Engineer: The target is a helix-turn-helix DNA binding domain protein from Nocardia, possibly just one domain of it. The site spans helices and neighbouring loops, and the binder is a nanobody, numbered sequentially along its chain.

Target: MIYESSRSITSSLTPEWARRSISDEEPAWELSWRPEQRFTREQARDAMELTQILSDPHSGTEGHRRAEEIAEWLGISVADAAEALYRRKLERGQS

Starting nanobody: EVQLVESGGGLVQPGRSLTLSCAASGFTDSIEFMTWYRQAPGKQRELVAFIVNLYTVYADSVKGRFTISRDNAKNSIYLQMNSLRPEDTALYYCAALARNPGRPFDYINYWGQGTQVTVSS

Computed backbone of the complex, before any changes:
Amino acid sequence: MIYESSRSITSSLTPEWARRSISDEEPAWELSWRPEQRFTREQARDAMELTQILSDPHSGTEGHRRAEEIAEWLGISVADAAEALYRRKLERGQS
Amino acid sequence: EVQLVESGGGLVQPGRSLTLSCAASGFTDSIEFMTWYRQAPGKQRELVAFIVNLYTVYADSVKGRFTISRDNAKNSIYLQMNSLRPEDTALYYCAALARNPGRPFDYINYWGQGTQVTVSS
């Protein structure tokens, strides 16, 4: 499940989040797993959908197609996203 | 709890191929990522490849030569290593990153014992 408010986007499937930055003008949204980039709210919502697809074992071929579509229009690689998510989850298990 | 058993390591000549296997048992439905790592003597352990859902990711040093695959019926992953080079010599580890569905975002990384791959002329 994706949960969205005016300031945050979260998921029941992944610890990753998006939030509206207090200190930035525009684009104002940031992602937990790609801190060097800022996004519009629409981009952040789609990036969170991508992270949920990669964390959902039941997403199947439809999820795969959607993930590739999102990654292409955001200008990012699904492989790079998957690696970032992997490393972050690994760090949580170590803490 | 997840248990991992690697097999398929050995001594091979440069340019040859080898297939590693990793069989997972236990509560395998909780596994999110399955990963091959390797560690050469005197070096840090490095990621070789992982698989999550339908996606595979490779270290640059092995792209085009190594292929990770999964057989869901056997709860196993494989590493097909082609065009082996002396620098591929390492102890290869299988790892599985599993979530606890009863505890949000609580992850455990399980490790196999490793299987030695030696590439030598």

Analyst: All structures and binding effects discussed here are predictions, not measurements.

Engineer: What does L97→F in the binder's CDR3 do?

Analyst: Predicted binding is greatly reduced. Leucine rests against target Y86, K89 and L90, whereas phenylalanine reaches only L90. Binder T35 and Y37 also lose their hydrogen bonds to target Y86, suggesting that the ring disturbs the fit nearby.

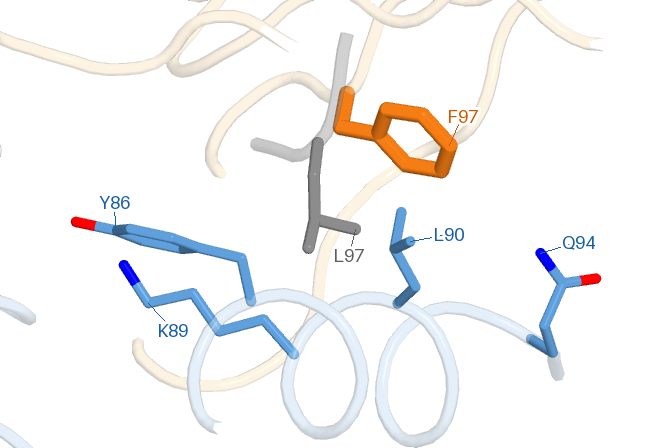
L97→F beside target Y86, K89 and L90, with the old side chain gray, the new one orange and target residues blue. Each close-up shows one of several predicted models, with close polar atoms joined by dashes; the text follows the consensus of the predictions, so the two can differ.

Engineer: And Y55→F in CDR2 with N109→Q in CDR3?

Analyst: This mutant is predicted to bind better and becomes the parent, the base for further substitutions. Without its hydroxyl, residue 55 gives up hydrogen bonds to target H64, but stays against target L54, H64 and V78 and adds A67 and E68. The longer Q109 gains a hydrogen bond to target Y86. Either substitution could be responsible.

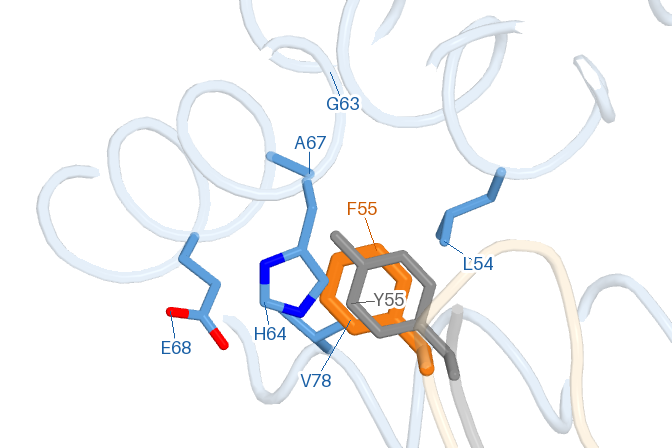
Y55→F among target L54, H64, A67, E68 and V78.

Engineer: What about V52→Y in CDR2?

Analyst: The predicted effect is positive, so Y52 joins the parent. Valine only grazes the target. Tyrosine lies against target L54 and P57 and hydrogen-bonds to the backbone of L54, S55 and D56. That reach apparently outweighs losing the salt bridge between binder E32 and target K89.

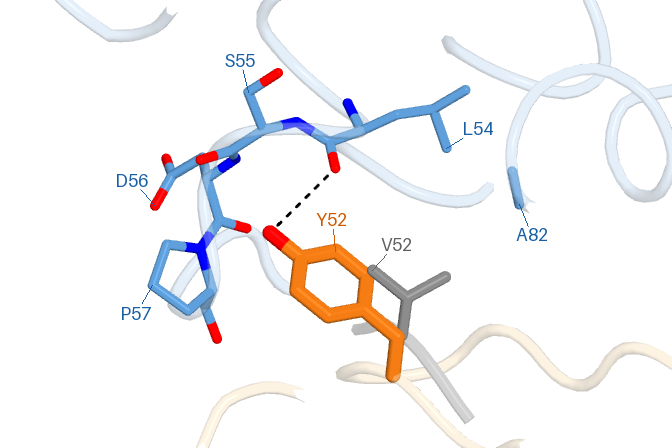
V52→Y with target L54, S55, D56 and P57.

Engineer: How does T35→L in CDR1 fare with Y107→V in CDR3?

Analyst: The pair is predicted to bind much worse. Leucine cannot make threonine's hydrogen bond to target Y86, while valine still meets target K89 but offers less surface than a ring. Either loss may matter.

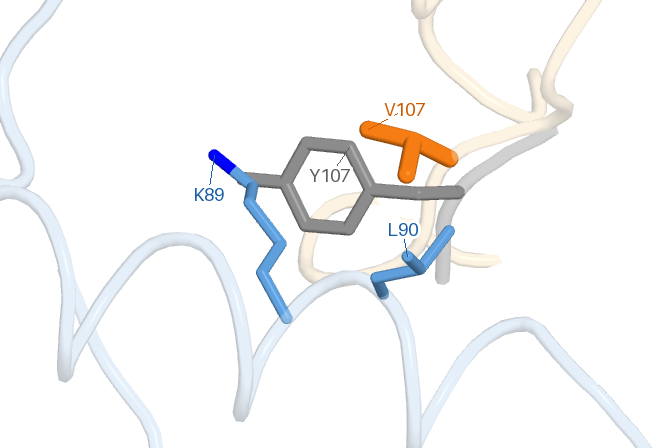
Y107→V near target K89 and L90.

Engineer: Suppose we revert Y52→V and add D106→E in CDR3?

Analyst: Predicted binding is reduced. Tyrosine's hydrogen bonds to the target backbone disappear, although binder E32 regains its salt bridge. Residue 106 has little contact in either form, so the reversion is the likelier cause.

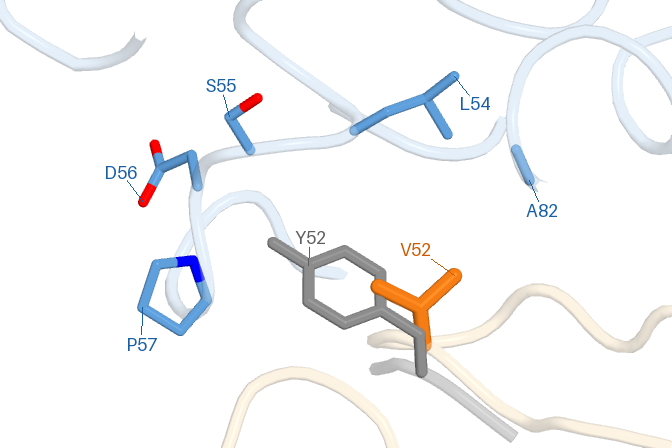
Y52→V with target L54, S55, D56 and P57.

Engineer: And Y52→I alone?

Analyst: The predicted effect is negative. Isoleucine merely brushes target L54, and its side chain cannot hydrogen-bond. Hydrophobicity alone seems a poor substitute for tyrosine's length and hydroxyl.

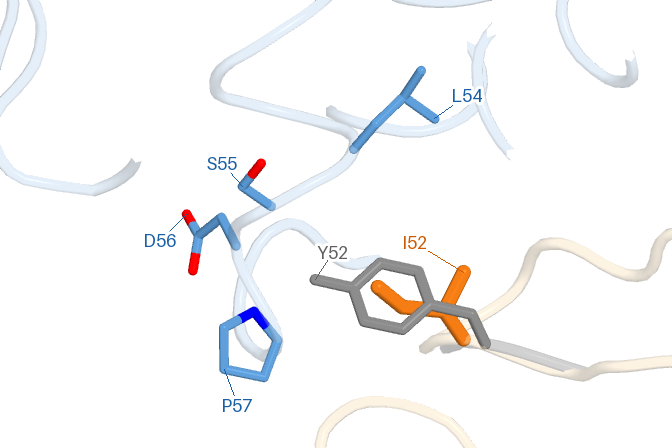
Y52→I beside target L54, S55, D56 and P57.

Engineer: What happens with L54→W in the binder's CDR2?

Analyst: Predicted binding is sharply reduced. Leucine fits against target G60, T61 and H64. Tryptophan keeps H64 but trades the others for target L54 and S59, while binder Y52 and N53 each lose a contact with that loop. Its bulk probably displaces its neighbours.

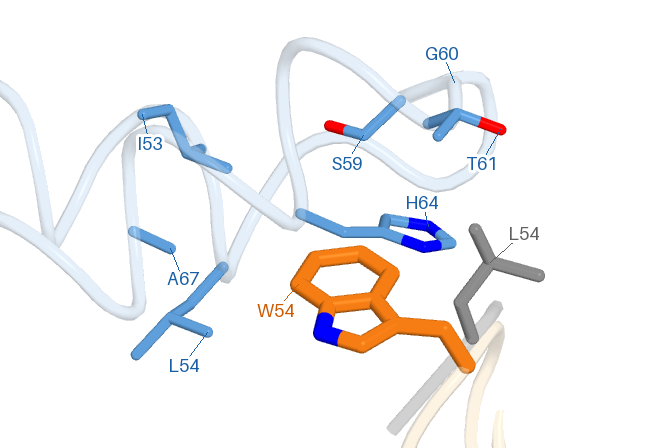
Binder L54→W with target L54, S59, G60, T61 and H64.

Engineer: What of Q109→Y in CDR3?

Analyst: It is predicted to bind worse. In this parent, glutamine only skims target Y86 and L90. Tyrosine contacts target L90, G93, Q94 and S95, with a backbone hydrogen bond to Q94. These added contacts do not explain the decline.

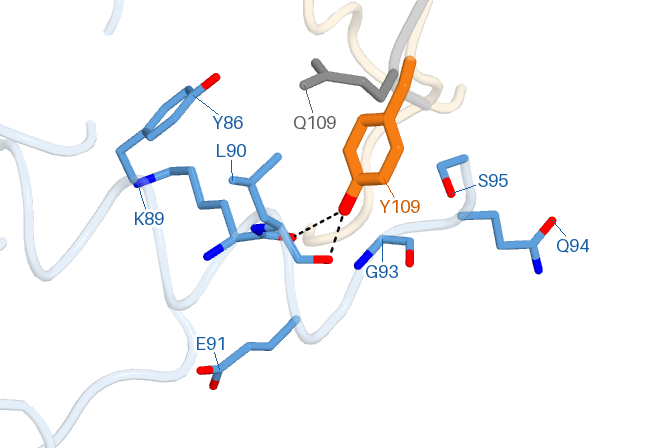
Q109→Y near target Y86, L90, G93, Q94 and S95.

Engineer: And T56→R in CDR2?

Analyst: Predicted binding is essentially unchanged, and the parent keeps threonine. It hardly reaches target A79, and arginine finds no lasting partner.

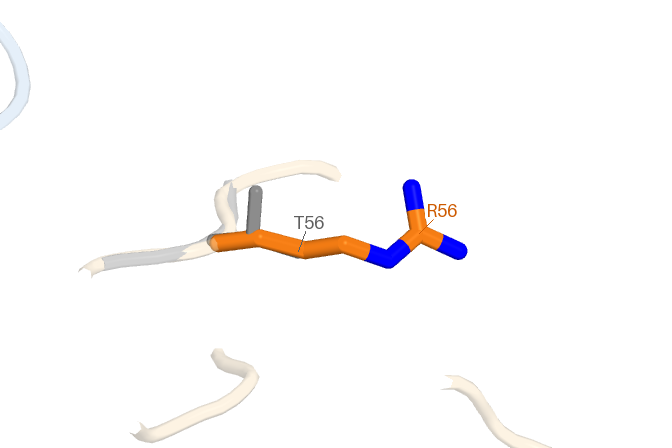
T56→R, with no target residue close enough to draw.

Engineer: How about F50→Y with F55→E, both in CDR2?

Analyst: The predicted effect is strongly negative. In the parent, F50 covers target A82, E83 and Y86, and F55 occupies a largely nonpolar patch. The mutant cannot be placed reliably, so its contacts are unknown. Burying glutamate's charge could be costly, but the new hydroxyl at 50 may also contribute.

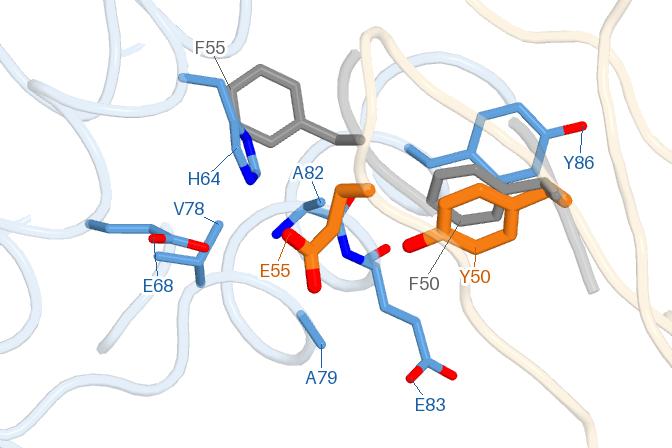
F50→Y and F55→E with target H64, V78, A82, E83 and Y86.

Engineer: What does D106→Q do in CDR3?

Analyst: The predicted effect is about neutral, so aspartate stays. It sits at the fringe near target R92 and G93, and glutamine makes no stable contact. The charge appears dispensable.

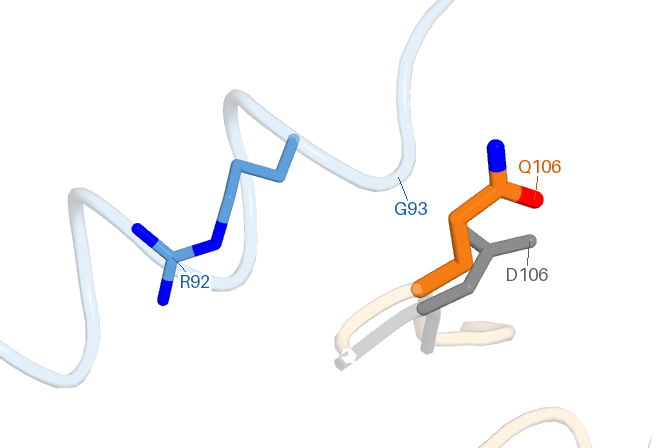
D106→Q near target R92 and G93.

Engineer: And F33→I in CDR1 with V57→K in CDR2?

Analyst: This mutant is predicted to bind worse. Lysine adds salt bridges to target D80 and E83, but residue 33 loses target K89, and binder T35, Y37 and F50 no longer press against target Y86. The looser packing may outweigh the new charge pairs, though neither substitution is isolated.

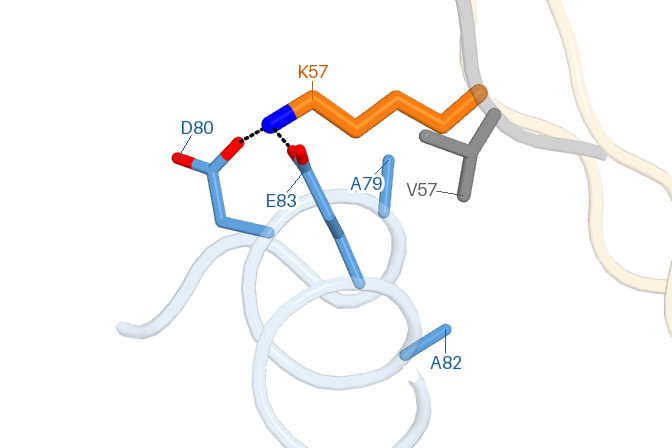
V57→K beside target A79, D80 and E83.

Engineer: What if Y52→V comes with Y107→E?

Analyst: Predicted binding is greatly reduced. Glutamate forms a salt bridge with target K89, where the ring previously rested, but valine again forfeits the backbone hydrogen bonds. The drop exceeds that of the other mutant reverting to valine, hinting that the ring at 107 matters too.

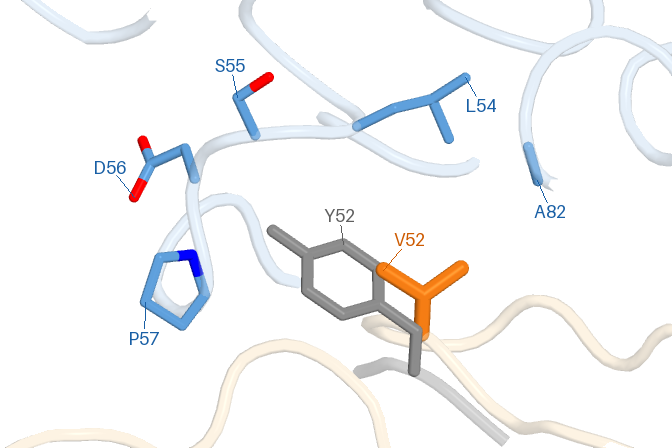
Y52→V alongside target L54, S55, D56 and P57.

Engineer: How does V57→Y fare in CDR2?

Analyst: Predicted binding is improved, and this mutant becomes the parent. Tyrosine touches target A79 and E83 just as valine does, perhaps covering them more fully. Elsewhere, binder Q109 regains its hydrogen bond to target Y86 and its contact with L90, while binder Y52 loses its bond to target S55. The benefit could therefore be partly indirect.

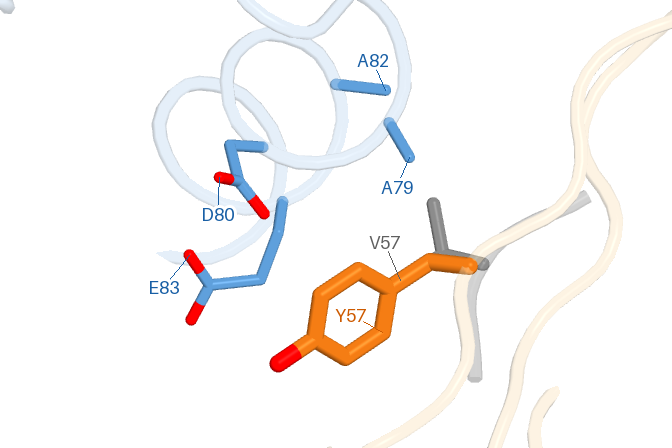
V57→Y beside target A79, D80, A82 and E83.

Engineer: And Y57→H from there?

Analyst: Histidine is predicted to bind worse. It hydrogen-bonds to target E83 and the backbone of A79, but loses tyrosine's packing against A79. Covering this helix may count for more than polar bonds to it.

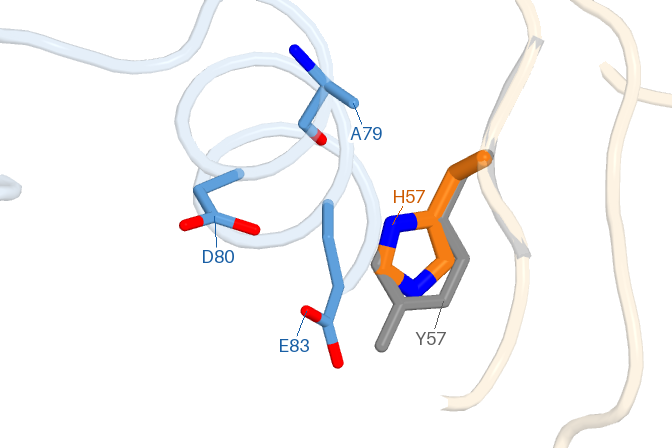
Y57→H with target A79, D80 and E83.

Engineer: What about F50→P with Y57→F?

Analyst: The predicted effect is large and negative. Proline keeps target Y86 but loses A82 and E83, while F57 retains target A79 and E83 and adds A82 and Y86. Proline may distort the binder's strand, though its effect cannot be separated from removing the hydroxyl at 57.

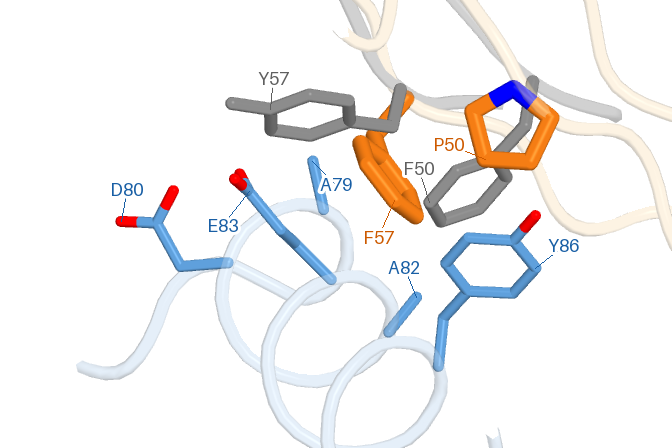
F50→P and Y57→F with target A79, A82, E83 and Y86.

Engineer: Which design comes out best overall?

Analyst: The one carrying V52→Y, Y55→F, V57→Y and N109→Q. It is predicted to bind far better than the start, with a confidently modelled interface.

Final nanobody: EVQLVESGGGLVQPGRSLTLSCAASGFTDSIEFMTWYRQAPGKQRELVAFIYNLFTYYADSVKGRFTISRDNAKNSIYLQMNSLRPEDTALYYCAALARNPGRPFDYIQYWGQGTQVTVSS

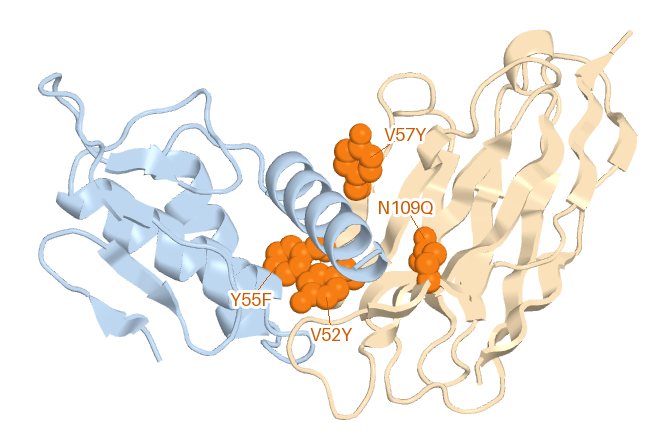
The whole final complex, with the target pale blue, the binder pale orange and side chains that differ from the start as orange spheres.

Engineer: So what does this target want from a binder?

Analyst: The predictions favor an aromatic CDR2: tyrosine at 52 to reach the target backbone around D56, phenylalanine at 55 for the patch around target A67 and V78, and F50 and Y57 along the helix bearing target A79 and E83.

They also favor keeping target Y86 enclosed by binder F33, L47, F50 and L97, with hydrogen bonds from T35, Y37 and Q109, and keeping binder Y107 against target K89. Binder positions 56 and 106 appear to contribute little.

They disfavor large rings at binder 54, 97 and 109, and aliphatic side chains at 52. Proline at 50 and charge at 55 look risky, though both appear only in paired substitutions. Extra salt bridges or hydrogen bonds are no guarantee of better predicted binding when existing packing is given up.